User: Which surface of the target does this minibinder cover? The target is a MEDS domain-containing protein from Candidatus Nitrosotenuis uzonensis.

Target: MSEQGEPVKFIQALKEKVSLVMFYEDMAYSRSLEYLFLRLGLERGQKTMYLLRDTAKNVEDHAILLGIDPSLVRSKIQVFNTTAQKREHIIQAVEAFIATQKNTPTRIILQNNEFSTEQQTDLIRIESALSELYAKNNISVLVSYDAEPLSDASFMQQVINMHDHVIFAPTFGKGLVIKTR

Starting binder: MSEEEEEEERHKYFERILKFFVRMFKKLIKGLPSSKDKKSYRIMIKFLEALEEAFEEFIEEEERER

Structure prediction before any mutation:
């Protein structure tokens, strides 16, 4: 079982900026990997913007339960609740966040769950904007997708090709990391 | 947990992982007709290698438990 925790070990070994996409089945496992990515940024003095369908209070409470200092949680984690947000608003929020960091290393986590086929066009446009921002700025990116609602066969391949690595994260203790470029 | 329950849990764990990778592989294959990119084929080769490793680990685990 040499590959057990491969996503965990991979994330822990990251040294330079990176763009990652993750497909998951178990939200608890995917959240643990997202928080690992975030925590490693905090250890390096990096602020994280976490975009997800959840409130700032819930994210902050979970981070504190994981042992992150409450003062760091408030100062280094910026939560953007994506519920009912249009594509342009999400992109604008990320751009504003990056601008406030004055080219210091930062991290972006975008979690996508409970999405429909109609939303996939918007997701591709968000991914394209993130890819351009990644190329031009000192940021690391992690985008996650619930594998269950994926219905468009070409969507997955398009998204994978926009990132440096793809993570397949089925459940605790197992996964696969593939370099795409 | 009994030995029987532990063995059942290990088999369920491997089955869940294999089913997930099979579902992901099926999605990757369905995307090939709309993609002309050789990267997609390399990604699929890597995925097949991971599946092979998962099967080998499962077989070895079954053999050790006989």
């Amino acid at each position: 079982m040499s590959e057990q925790g491969e996503p965990v070990k991979f994330i822990q070994a990251l040294k330079e900026k990176v763009s990652l996409v993750m497909f998951y089945e178990d939200m608890a496992y995917s959240r643990s990997l997202e928080y690992l990515f975030l925590r490693l940024g905090l250890e390096r003095g990096q602020k994280t913007m976490y975009l997800l369908r959840d409130t700032a209070k819930n994210v902050e409470d979970h981070a504190i339960l994981l042992g992150i200092d409450p003062s760091l949680v408030r100062s280094k984690i910026q939560v953007f609740n994506t519920t009912a947000q249009k594509r342009e608003h999400i992109i604008q929020a990320v751009e504003a966040f990056i601008a406030t960091q004055k080219n210091t290393p930062t991290r972006i986590i975008l979690q996508n769950n409970e999405f429909s086929t109609e939303q996939q066009t918007d997701l591709i446009r968000i991914e394209s904007a993130l890819s351009e921002l990644y190329a031009k700025n000192n940021i690391s990116v992690l985008v996650s997708y619930d594998a269950e609602p994926l219905s468009d066969a070409s969507f997955m391949q398009q998204v994978i090709n926009m990132h440096d690595h793809v993570i397949f994260a089925p459940t605790f203790g197992k996964g696969l990391v593939i370099k795409t470029r | 947990m009994s030995e029987e329950e532990e063995e059942e849990e290990r088999h369920k764990y491997f089955e869940r992982i294999l089913k997930f990778f099979v579902r992901m592989f099926k999605k990757l294959i369905k995307g090939l007709p709309s993609s002309k990119d050789k990267k997609s084929y390399r990604i699929m080769i890597k995925f097949l290698e991971a599946l092979e490793e998962a099967f080998e680990e499962f077989i070895e685990e079954e053999e050790r438990e006989r």

Model: The binder's two helices lie across the target's strand residues F168, L176 and I178, the neighbouring loops, and the helix carrying M156. All structures and binding changes here are computed predictions, not measurements.

User: The first step edits the binder with R23I and L32A. R23 forms a salt bridge with target E25, and L32 grazes target Q157. What happens?

Model: Predicted binding is weaker, so the starting design stays. No reliable pose emerges; losing the charge at 23 may matter, but either edit could be responsible.

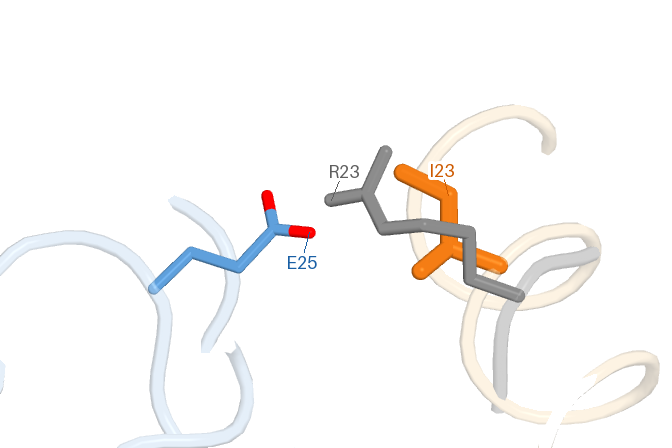
R23I beside target E25, with the old side chain gray, the new one orange and target residues blue. The close-ups each come from a single predicted structure, whose polar contacts are dashed; a bond that most other predictions lack is treated as absent in the text.

User: What about K27L? This first-helix lysine rests against target L150 and M156 and hydrogen-bonds to the L150 backbone.

Model: Predicted affinity is much higher, making this the best design so far. Leucine nestles among target L150, S151, A153 and M156, a largely nonpolar patch that probably prefers it to a charge. Binder R23 switches from target E25 to the A147 and L150 backbone, while binder R16 picks up E25.

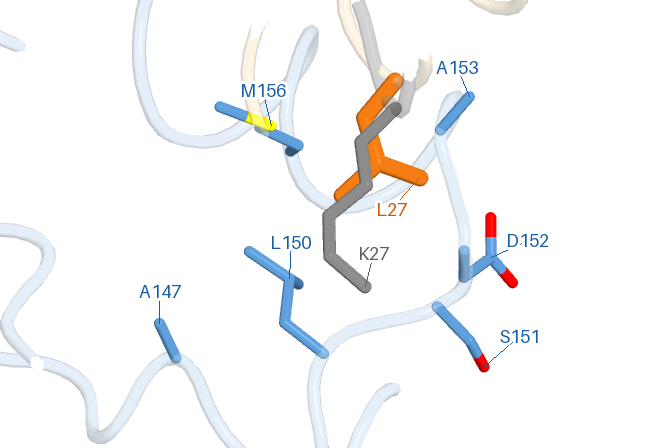
K27L among target L150, S151, A153 and M156.

User: And F21I with L27Y? F21 contacts target P170, G175 and L176, and L27 occupies that patch.

Model: Predicted binding is far weaker, with no dependable pose. Tyrosine may crowd the patch, or isoleucine may fit poorly in place of a ring.

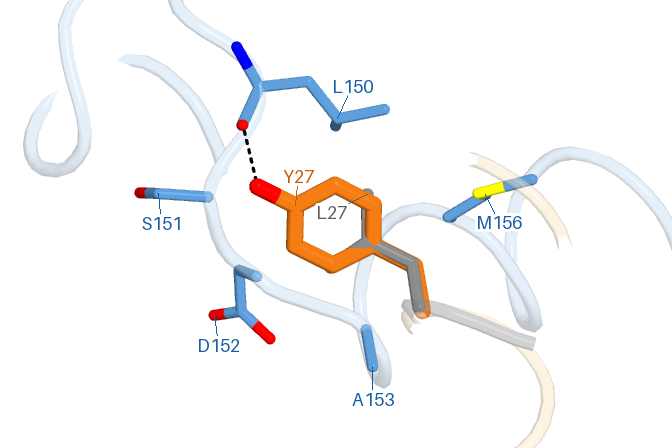
L27Y with target L150, A153 and M156.

User: Next come R23D and L28M. R23 bonds to the backbone of target A147 and L150, and L28 touches target M156.

Model: The pair lowers predicted affinity. Methionine still touches M156, but aspartate finds no lasting partner, plausibly because it is short and cannot donate hydrogen bonds to backbone carbonyls.

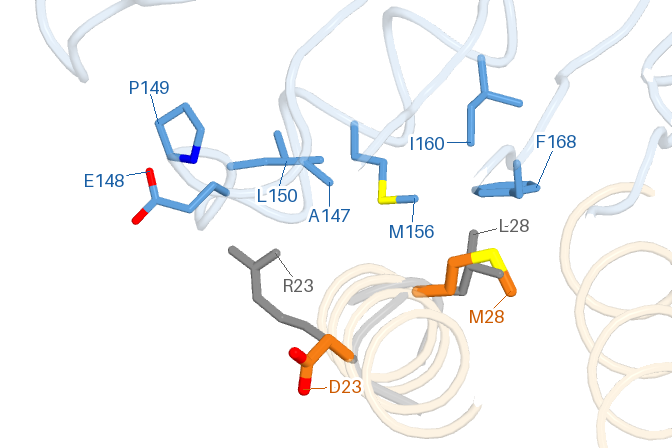
L28M and R23D near target A147, L150 and M156.

User: What of I17R, R23V and E57R? I17 lies against target T171 and K174, R23 holds the loop backbone, and E57 pairs with target K174.

Model: Predicted affinity is far lower, and the binder's placement is uncertain. New positive charges near K174 could be repelled, and valine cannot replace arginine's hydrogen bonds.

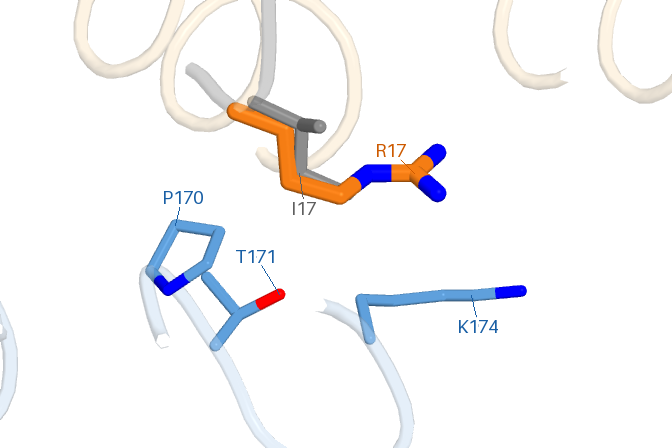
I17R beside target P170, T171 and K174.

User: How does F20W fare? F20 sits against target E25, F168, A169 and P170.

Model: Predicted binding is about the same, and phenylalanine stays. Tryptophan reaches target F23, Y24 and A147 and hydrogen-bonds to E25, but binder Y13 and F21 lose contacts, perhaps cancelling the gain.

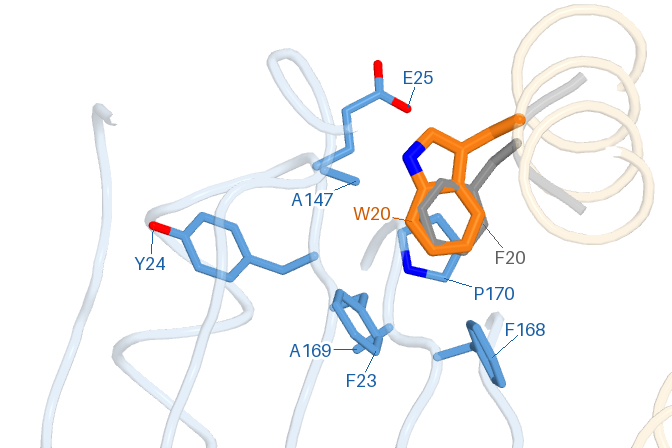
F20W among target F23, Y24, E25, F168 and P170.

User: And L27R with K46F? L27 sits between target L150 and M156, while K46, on the second helix, leans on target I178.

Model: Together they make predicted binding much weaker, leaving no trustworthy pose. Returning a charge to the nonpolar patch is a plausible cause, though K46F may contribute.

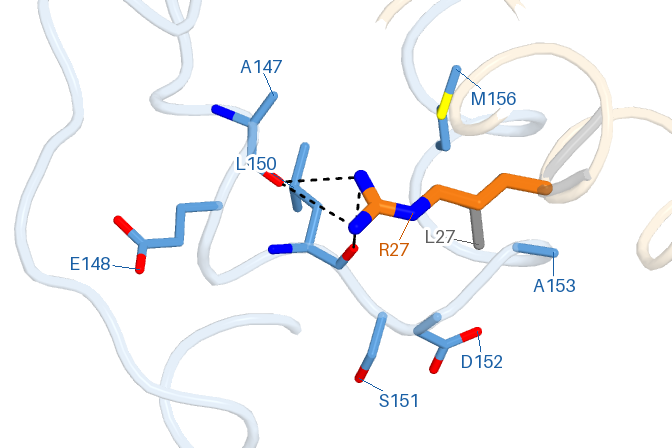
L27R near target L150, A153 and M156.

User: K39 only brushes target T180 and R181. What does K39P do?

Model: It lowers predicted affinity. Proline still brushes T180, and binder E49 gains a hydrogen bond to target Q4, so the contacts explain little. Proline probably disturbs the second helix.

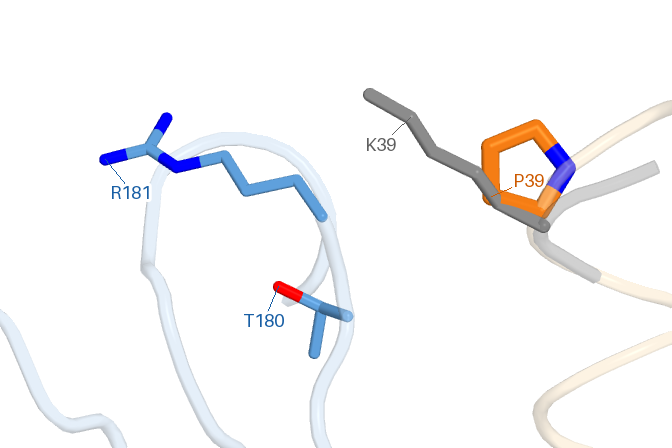
K39P beside target T180 and R181.

User: What about F47W and A50N? F47 covers target F168 and L176, and A50 also meets L176.

Model: Predicted binding is far weaker. Tryptophan contacts F168 and I178, asparagine meets L176, and binder E57 loses its salt bridge. Extra bulk and a polar group may both suit these nonpolar strands poorly.

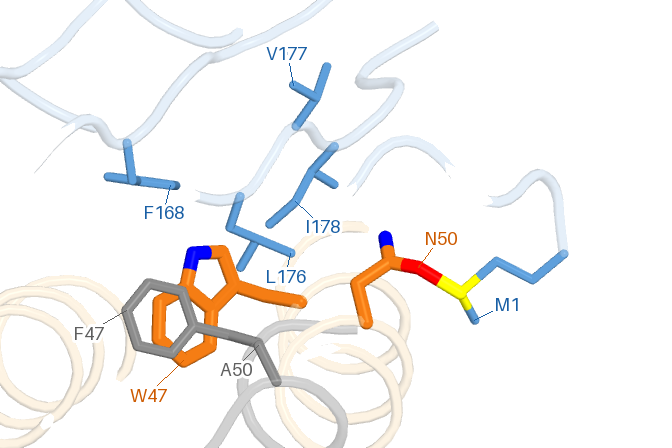
F47W and A50N over target F168, L176 and I178.

User: R16 forms salt bridges with target E25 and D26. Does R16K matter?

Model: Predicted affinity is essentially unchanged, and arginine is retained. Lysine only skims E25, D26 and T171, suggesting that those bridges add little.

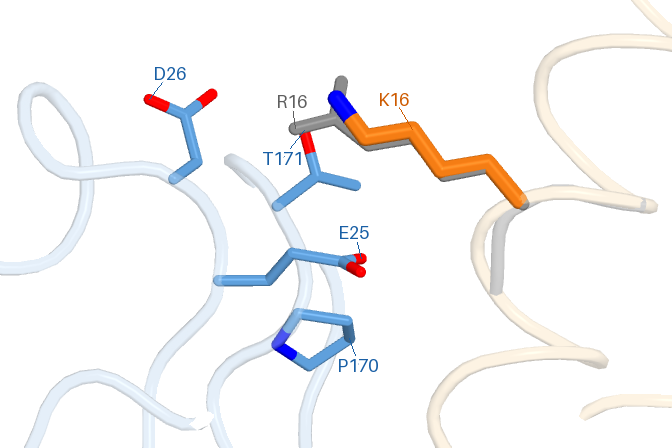
R16K near target E25, D26 and T171.

User: This step combines F20I, R23V and F47E. Both rings contact target F168, and R23 bonds to the backbone of target A147 and L150.

Model: Much lower predicted affinity results, without a reliable pose. Putting a charge on the nonpolar strands, shrinking residue 20 and losing hydrogen bonds could each hurt.

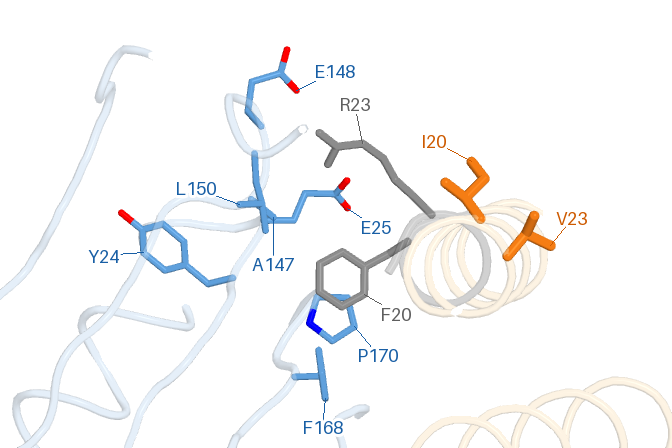
F20I and R23V laid onto the earlier design's pose, near target E25, A147, L150 and F168.

User: What about E57R alone, at the salt bridge with target K174?

Model: Predicted binding hardly changes, so glutamate stays. Arginine makes no steady contact, while binder F58 now meets K174. The bridge seems dispensable, which points to I17R or R23V in the earlier step containing E57R.

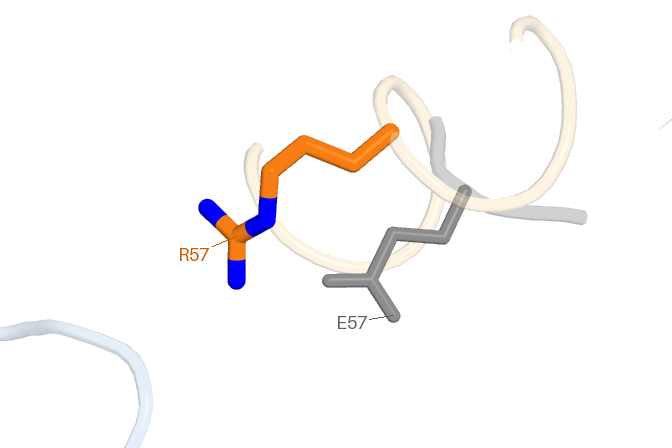
E57R with the old binder laid onto the new pose and no target residue close enough to draw.

User: And F21Y with F47L? F21 touches target P170, G175 and L176, and F47 touches target F168 and L176.

Model: Predicted binding is stronger, and both edits join K27L in the best design so far. Tyrosine keeps P170 and hydrogen-bonds to the G175 backbone, while leucine keeps F168 and L176. Binder F20 also spreads onto target F23, Y24 and A147. The new bond or closer seating may help, but neither edit is isolated.

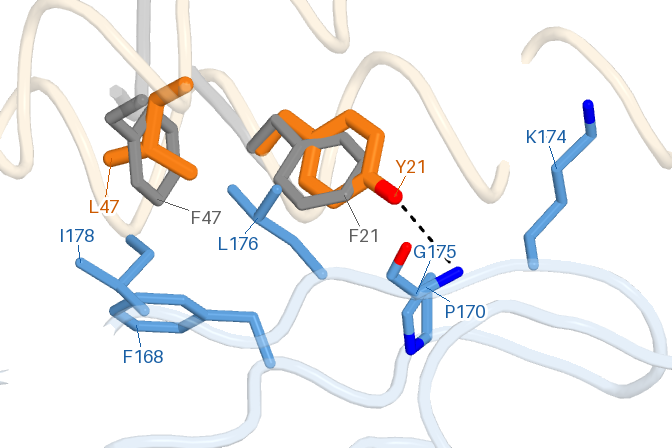
F21Y and F47L with target F168, P170, G175 and L176.

User: Next are R23K, L28F and K46R. R23 now bonds to the backbone of target A147, E148 and L150, L28 grazes target Q157, and K46 rests on target I178.

Model: Predicted affinity is higher, so this becomes the best design so far. Lysine keeps those backbone bonds, and phenylalanine lies against target M156, Q157 and I160. Arginine contacts target L176 and I178, forms a salt bridge with E6 and bonds to the V177 backbone. Together these gains seem to outweigh hydrogen bonds lost by binder Y21 and S40.

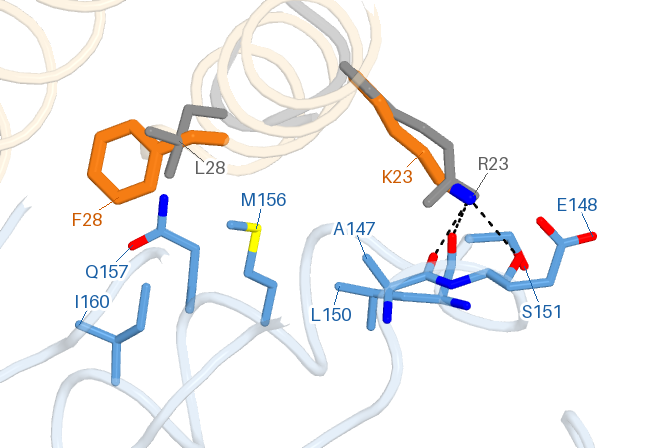
R23K and L28F near target A147, L150, M156, Q157 and I160.

User: What of M24F, A50L and A54Y? M24 contacts target F23, A147 and F168, A50 just reaches target L176, and A54 has no stable partner.

Model: Predicted binding is far weaker. Phenylalanine adds target L150 and M156, leucine presses on L176, and tyrosine skims target K174. Added contacts don't explain the loss, though crowding might.

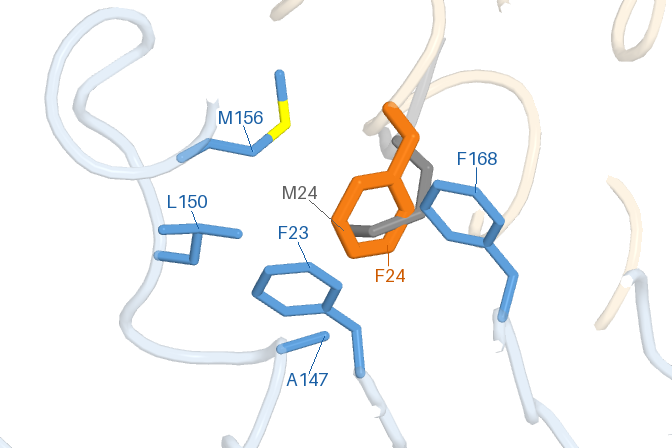
M24F among target F23, A147, L150, M156 and F168.

User: Suppose M24F, at that same site, comes with F14D? F14 makes no lasting target contact.

Model: Predicted affinity is much lower here too. The new ring makes the same contacts, and binder L27 loses target D152 and A153. Aspartate stays off the target but might destabilize the binder's fold.

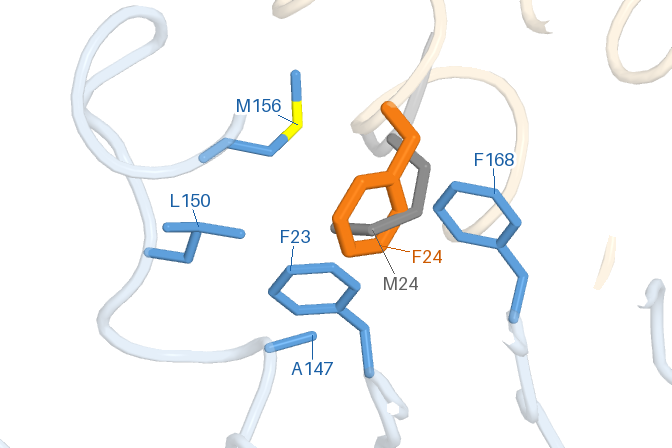
M24F beside target F23, A147 and F168.

User: And M24F with I43L? M24 sits over target F168, and I43 touches target I178.

Model: Predicted binding is weaker. Leucine keeps I178 and the ring sits as before, while binder R16 loses its salt bridges. Every M24F variant loses the contact between binder I17 and target P170, hinting that the ring displaces the helix, although M24F never appears alone.

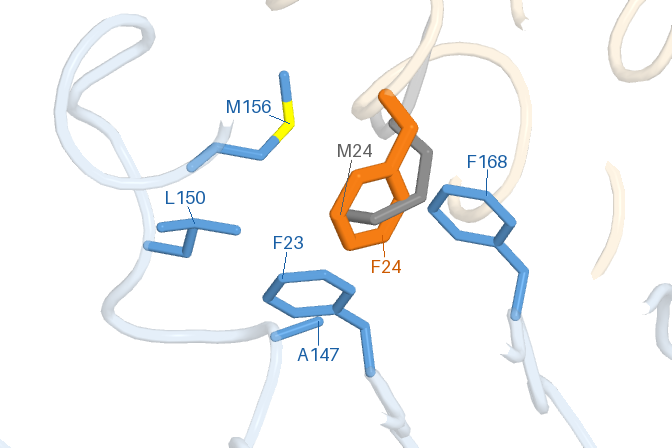
M24F with target L150, M156 and F168.

User: Which design is best overall?

Model: The one carrying F21Y, R23K, K27L, L28F, K46R and F47L, whose predicted binding is far stronger than the starting design's.

Final binder: MSEEEEEEERHKYFERILKFYVKMFKLFIKGLPSSKDKKSYRIMIRLLEALEEAFEEFIEEEERER

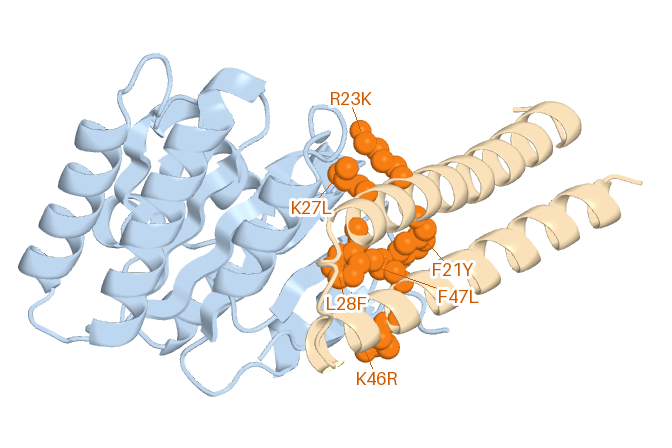
The final complex, with the target pale blue, the binder pale orange and changed side chains as orange spheres.

User: What does this target want from a binder?

Model: The predictions favor a nonpolar core of well-sized side chains. The clearest case is leucine at binder position 27, against target L150, A153 and M156. Around target F168, they favor an aromatic ring at binder position 20, methionine at 24 and leucine at 47, with binder Y13, I17 and Y21 along the target's P170 loop.

They also favor a long, positive hydrogen-bond donor at binder position 23, phenylalanine at 28 against the target helix, and arginine at 46 reaching target E6, though the edits at 21, 23, 28, 46 and 47 help only as tested in groups. The salt bridges from binder positions 16 and 57 each appear optional.

The predictions argue against proline at 39 and, from combined edits, against charge or a large ring at 27, short side chains at 23, phenylalanine at 24, and tryptophan or glutamate at 47.